User: An exposed loop methionine sits amid the binding site on this target, an EVE domain-containing protein from Gammaproteobacteria. What does the site ask of an 83-residue minibinder?

Target: MNYWIFQCKKEKYDISSSEVLFSGMTGWWKANQYRSDMSVGDVVFFWLAGDAHYRGIYGRGEITSKPYQWQSESKKGYSVDVICSRRLDQPILATDVKSVRDLANIQILNMPMGSNFLLSKSEGLILEELFANRVKEQDHER

Starting binder: MTVEEFIEEIIEILRKFADKSEFAKKLLELFEKGEFDEDELWDIFDEVDEEDRDLMKELPALFAKAYEESGIDSDKLLAAFNQ

The two are predicted to dock like this:
């Protein structure tokens, strides 16, 4: 089982909106970097690129399909299907991620180009824990 | 290090891989052109694949080193090209 960050641009897919990204939502994402390592059940953290005020993780999900090729009249590429298992009310900002020593040098923080980022197993497990703690905090605040 | 030294180290890494990696070749061509934007970088990085695993150990490590030692981030790198 692998751990991923899937990154999108605010102007193209604004996952800071709970109407765009919410628990139970399904959709497709570009499957480019290390596509052969993508498997059903892999964990995905949904990352919004951009300004430090909103840059970070807005949800967690799972890959629900093998990579598949698609083609339209003007486009072709590879995709995977994903389900969002949990949306955050408050994001884990990139600055929050950077404050955790074992996450401080993950690729997306210092080299944030591209749609797909493969985490090491240890990085994935630590980020899962950070996410779970943020979920607990939000549930208590409700 | 300086931003110029950082760019030179990026190019050196990319040249090691350019003969066998289309990603490295395209990124090297972009850096040698000396003019590009974030969308061009994003699109090129979306072409990283299995053959690029060794490059993708070296390149992120260099970016992390540049930040830790000199405060050079991706914004400063882009600014050096786009004035």

Model: That methionine, M111, and nearby M113 form a greasy target patch flanked by polar and charged residues, facing mainly binder helices 3 and 4. All structures and binding effects here are computed, not measured.

User: Binder W42, in helix 3, lies against target Q7 to K9, A49, G114 and S115; F63, in helix 4, covers target N110, M111 and M113. Do W42H and F63L make a better or worse binder?

Model: A far worse one, by prediction. No reliable pose emerges, so contacts cannot explain it.

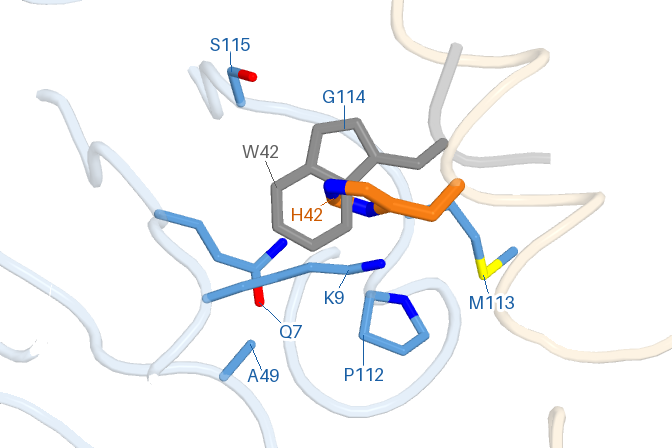
W42H near target K9, G114 and S115, with the old side chain gray, the new orange and target residues blue. The close-ups each come from a single predicted structure, whose polar contacts are dashed; only those that persist from model to model count as bonds in the text.

User: Binder M56, in helix 4, touches target Y34 and M111. Explain what M56V with W42D does to binding.

Model: It severely impairs predicted binding. Again the placement is uncertain, and neither mutation can be singled out.

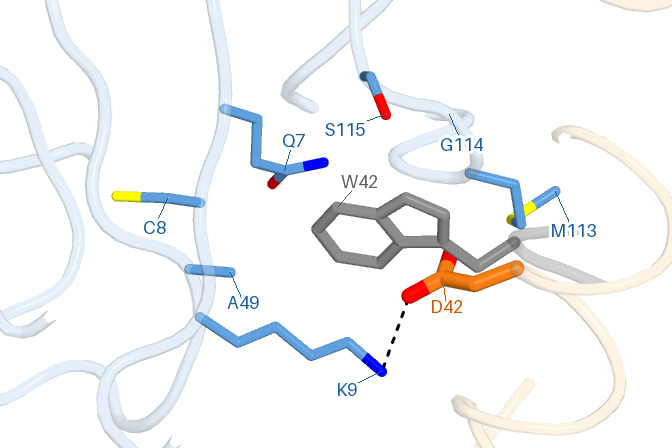
W42D near target K9, G114 and S115.

User: Binder loop residue V48 touches target Q33, and P60 meets target Q107 and M111. V48A with P60A would impair recognition. True?

Model: Not true; predicted recognition improves, and both enter the parent sequence, the best design so far. A48 keeps its contact, while A60 only grazes its partners. Removing proline may steady helix 4.

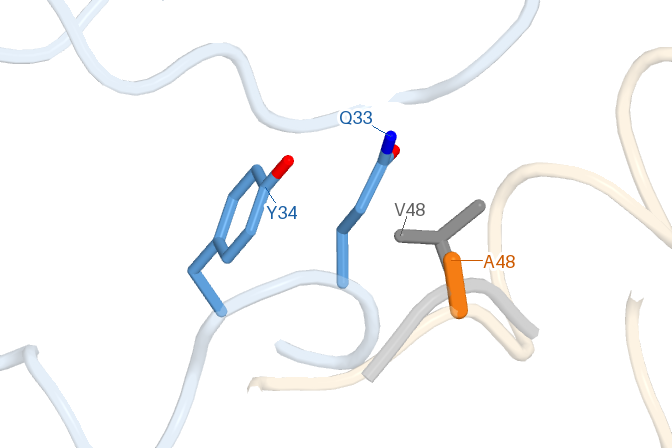
V48A beside target Q33 and Y34.

User: Binder L59 rests on target M111, and A64 brushes target N105 and N110. Say whether L59F, A60T, F63L and A64G raise binding.

Model: They don't; predicted binding falls sharply. F59 scarcely reaches target M111, and L63 loses target M113. Poorer methionine coverage and a helix-loosening glycine may both contribute.

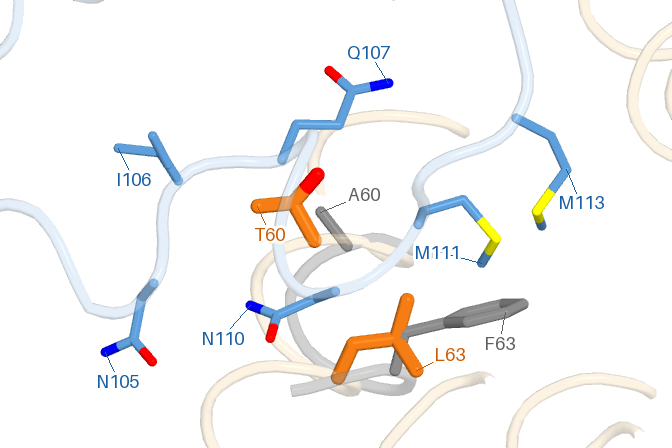
F63L and A60T near target Q107, M111 and M113.

User: Binder Y67, in helix 4, leans on target K98. Is the binder better or worse with Y67A and W42D?

Model: Worse, as modelled. D42 forms a salt bridge with target K9 but lacks tryptophan's broad contact, and A67 leaves target K98. Lost packing may outweigh the new charge pair.

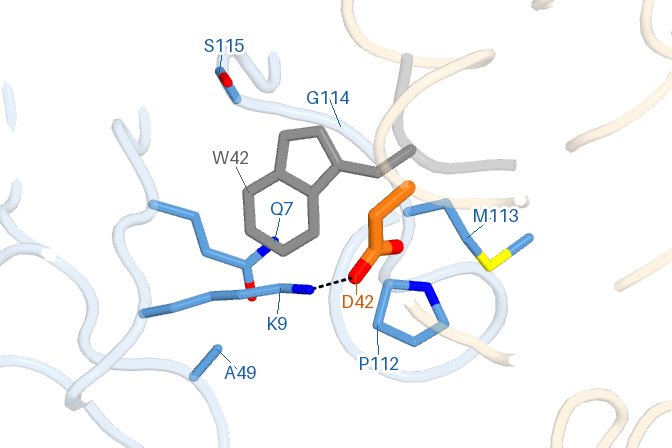
W42D near target Q7, K9 and S115.

User: Binder L41 touches target M113, A48 meets target Q33, and D49 skims target Q33 to S36. What do L41W, W42E, A48I and D49I do?

Model: They greatly impair computed binding. W41 and I48 keep their partners, but E42 hardly reaches target K9 and I49 has no steady contact. Probably little compensates for the missing ring at 42.

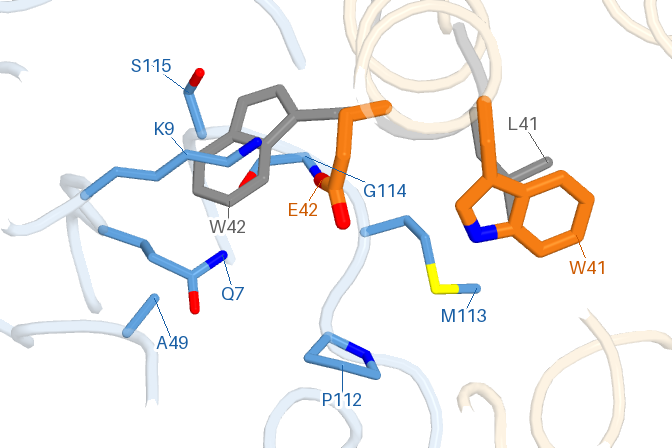
W42E and L41W near target K9, M113 and G114.

User: Binder M56 now contacts target Q107 and M111, while its helix neighbours D54 and L55 have no steady partners. W42D, D54E, L55I and M56V would impair recognition. True?

Model: Not true; modelled recognition improves, and all four join the parent sequence. D42 pairs with target K9, V56 makes only light contacts, and binder E50 gains target R35 and the S36 backbone. W42D with M56V fares badly in the second step, so the surrounding mutations apparently matter, though contacts don't show how.

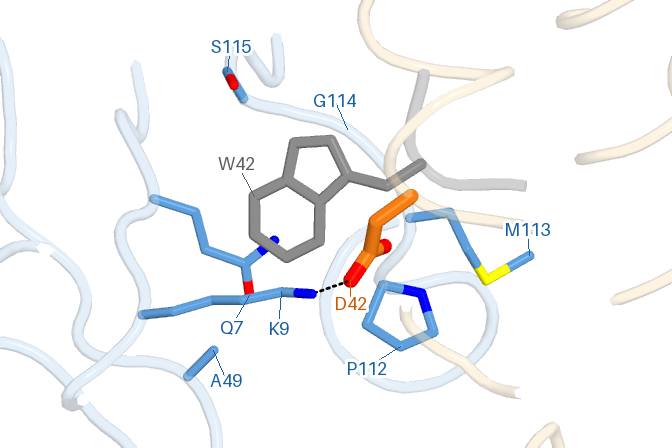
W42D beside target K9 and G114.

User: Binder A60 now sits against target Q107, with F63 still over both methionines. Do A60L and F63R raise binding?

Model: No, they lower predicted binding greatly. L60 adds target M111, but R63 leaves both methionines, hydrogen-bonding to the target N110 backbone. A charge probably suits this greasy patch poorly.

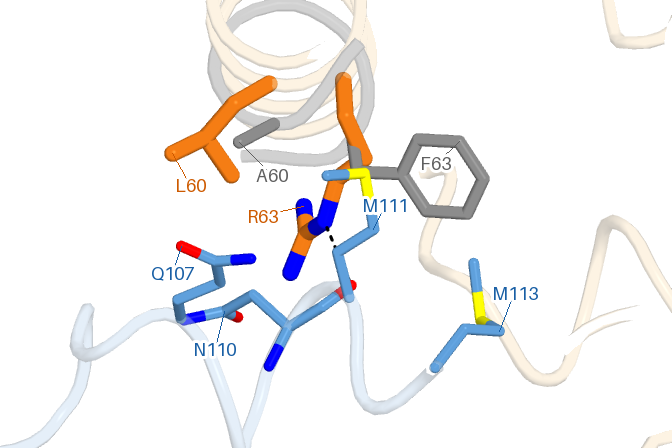
F63R and A60L near target N110, M111 and M113.

User: Binder A48 contacts target Q33, D52 grazes it, and S74, in helix 5, touches target P112. Better or worse with A48S, D52N, A60M and S74L?

Model: Much worse, in the prediction. M60 adds target M111 and L74 adds target M113, but two salt bridges vanish: binder D46 to target K30, and binder D49 to target R35. Extra hydrophobic contact seemingly cannot repay that.

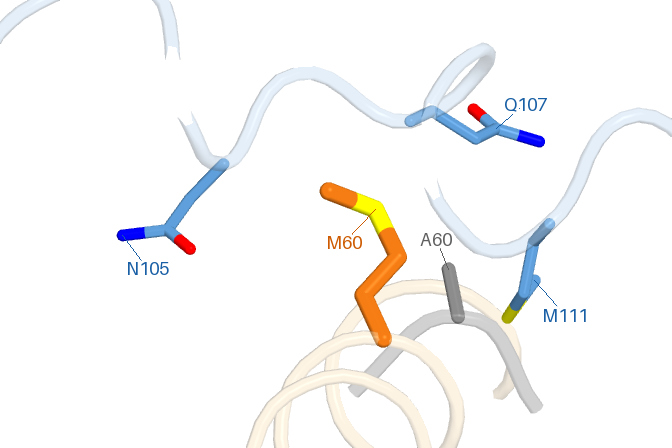
A60M near target Q107 and M111.

User: Binder E50, in helix 4, lies against target R35 and hydrogen-bonds to target S36. Explain what E50V, D52H, A60V and F63L do.

Model: They strongly impair expected binding. H52 bonds to target Q33 and V60 gains contacts, but V50 disengages and L63 keeps only target M111. These losses, plus the broken bridge to target K30, likely dominate.

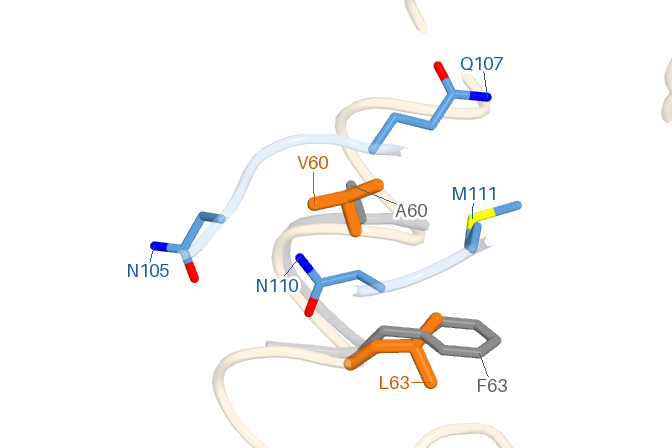
A60V and F63L near target Q107, N110 and M111, with the old binder laid onto the new pose.

User: Binder D49 pairs with target R35, L59 touches target M111, and A60 target Q107. D49E, L59F and A60F would impair recognition. True?

Model: True, and severely, by prediction. Those contacts survive and F60 adds others, but binder E50 loses target R35 and the S36 backbone. Two bulky rings may displace helix 4.

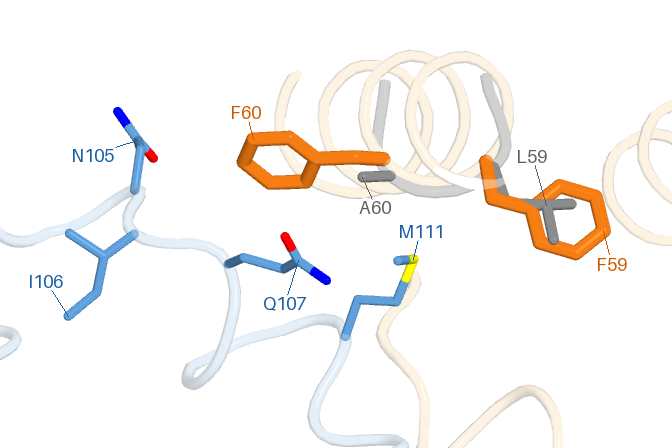
A60F and L59F near target I106, Q107 and M111.

User: Binder D46, in helix 3, bridges to target K30 and hydrogen-bonds to target N32 and S115. Say whether D46S with E50V raises binding.

Model: It doesn't; computed binding drops. S46 merely rests against target N32, and V50 skims target S36. Removing both carboxylates probably dismantles a polar network.

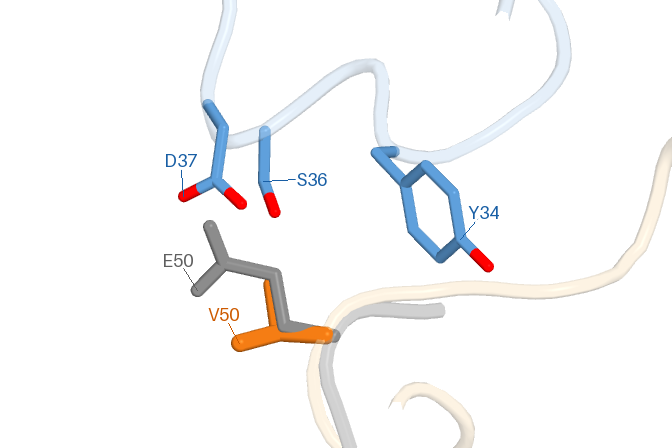
E50V near target Y34, S36 and D37, with the old binder laid onto the new pose.

User: Binder D39, in helix 3, pairs with target K9 but lies near the like-charged target E11. Do D39S, E50L and F63I make a better or worse binder?

Model: A far worse one, as modelled. S39 loses contact, L50 cannot make glutamate's hydrogen bonds, and I63 misses target M113. Any relief from repulsion seems too small to compensate.

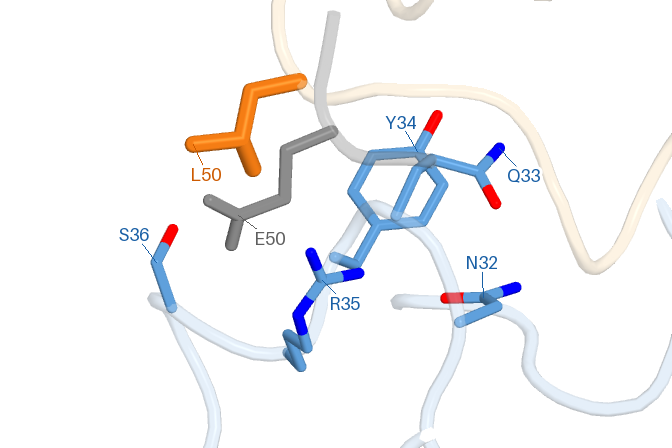
E50L near target Q33, R35 and S36.

User: What do E50D and F63L do, at the binder positions facing target R35 and S36 and the methionines?

Model: They impair predicted binding. D50 still bonds to target S36 but misses its backbone and R35, while L63 loses target M113. Reach appears to matter even when charge and hydrophobicity are preserved.

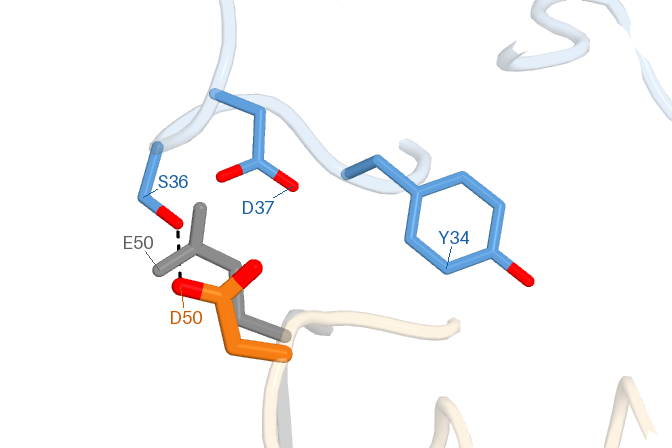
E50D near target Y34, S36 and D37, with the old binder laid onto the new pose.

User: Binder Y67 hydrogen-bonds to target K98; L14, in helix 1, and K57, in helix 4, lack steady target contacts. L14A, K57A and Y67A would impair recognition. True?

Model: Not true; recognition is predicted to improve, and the parent sequence takes all three. A67 only brushes target N110, while binder E50 gains a salt bridge with target R35. A small shift in seating may be responsible.

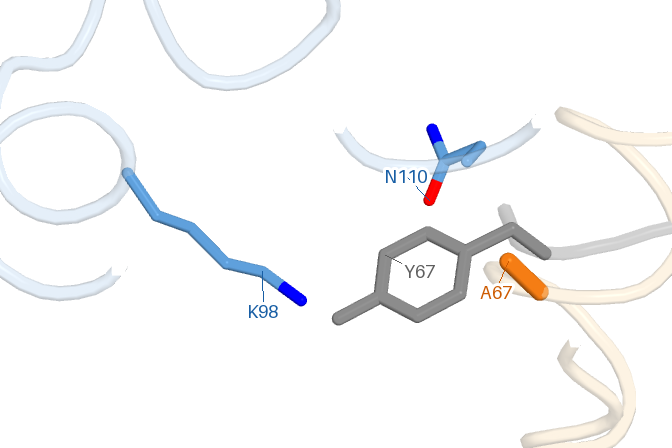
Y67A near target K98 and N110.

User: Binder E47 grazes target N32 and D52 target Q33, while D39 and D46 hold target K9 and K30. Do D39W, D46Q, E47S and D52Y raise binding?

Model: No, modelled binding falls steeply. W39 and Y52 add packing, but Q46 bonds only to target N32, and bridges from binder positions 39, 46 and 50 disappear. Aromatic contact seems a poor substitute for those charge pairs.

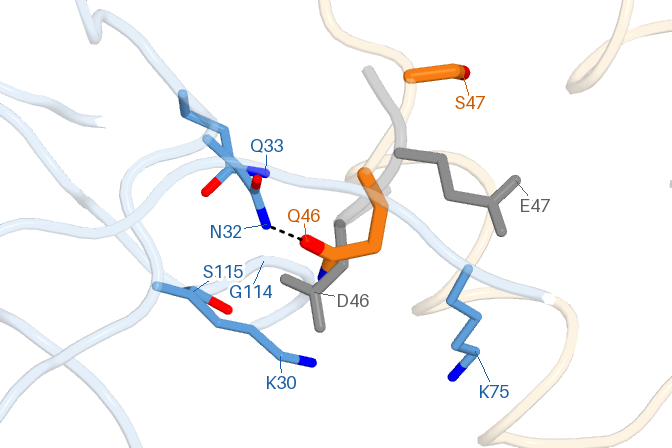
D46Q and E47S near target K30, N32 and S115.

User: Binder L62, in helix 4, and K76 and L78, in helix 5, make no lasting target contact. Better or worse with L62V, K76M and L78Y?

Model: Neither; predicted binding stays comparable, and the parent sequence is unchanged. Y78 just reaches target M113, apparently adding little.

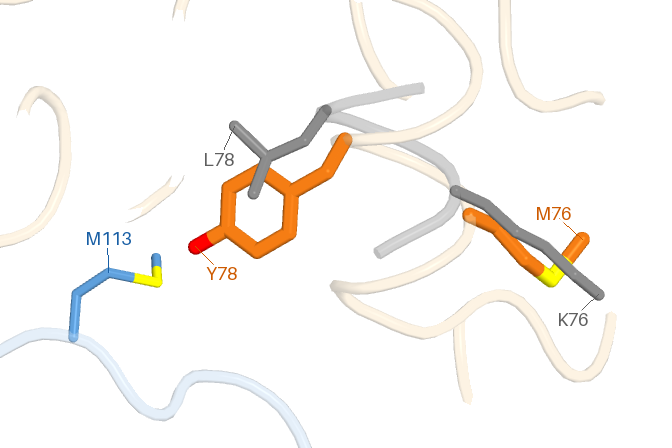
L78Y and K76M with target M113.

User: Binder L59 rests on target M111, while E47 and A67 brush target N32 and N110, respectively. Explain what E47Q, L59V and A67G do.

Model: They impair computed binding. Q47 and V59 keep their partners, but G67 loses contact and binder S74 leaves target P112. Valine and glycine both favor helices less than the residues they replace, which may unsettle helix 4.

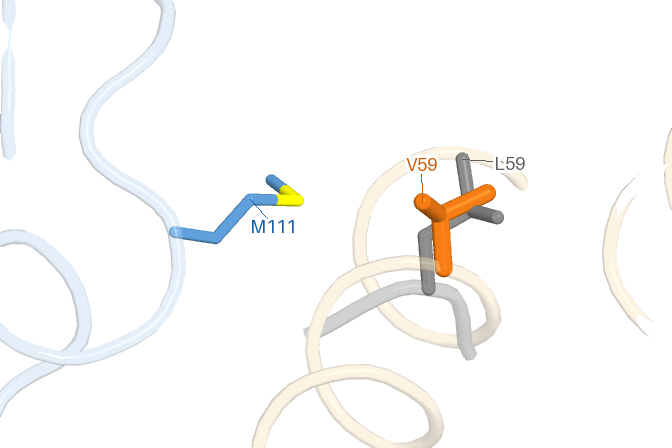
L59V beside target M111.

User: Binder K76 and F81, in helix 5, have no steady target partners. K76M with F81V would impair recognition. True?

Model: Not true; predicted recognition improves, and both are carried forward. Neither new residue engages the target, so contacts leave the gain unexplained.

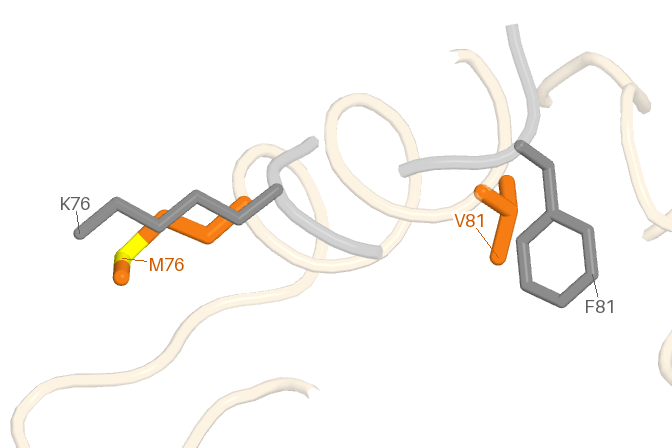
K76M and F81V, with no target residue close enough to draw.

User: Which design is best overall?

Model: The current parent sequence, predicted to bind far better than the start. It carries L14A, W42D, V48A, D54E, L55I, M56V, K57A, P60A, Y67A, K76M and F81V.

Final binder: MTVEEFIEEIIEIARKFADKSEFAKKLLELFEKGEFDEDELDDIFDEADEEDREIVAELAALFAKAAEESGIDSDMLLAAVNQ

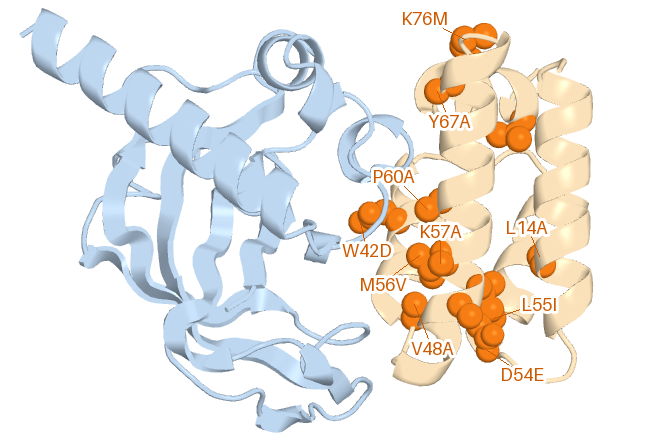
The final complex, with the target pale blue, the binder pale orange and side chains that differ from the start as orange spheres.

User: What does this target want from a binder?

Model: The predictions favor hydrophobic cover for target M111 and M113, supplied by binder L41, F45, L59 and F63. Every step replacing F63 fares worse, although none changes it alone.

Around that patch they favor acidic side chains: binder D39 and D42 for target K9, D46 for target K30 and S115, D49 for target R35, and the longer E50 for target R35 and S36. Binder R53 answers target D37 with the opposite charge. Aspartate at 42 succeeds only in the company of certain other mutations.

They also favor a small alanine at binder position 60, facing target Q107. They disfavor combinations that add bulk there, put glycine in helix 4, or trade the salt bridges for greasy contact. Because the mutations come in groups, these preferences for individual positions remain inferences.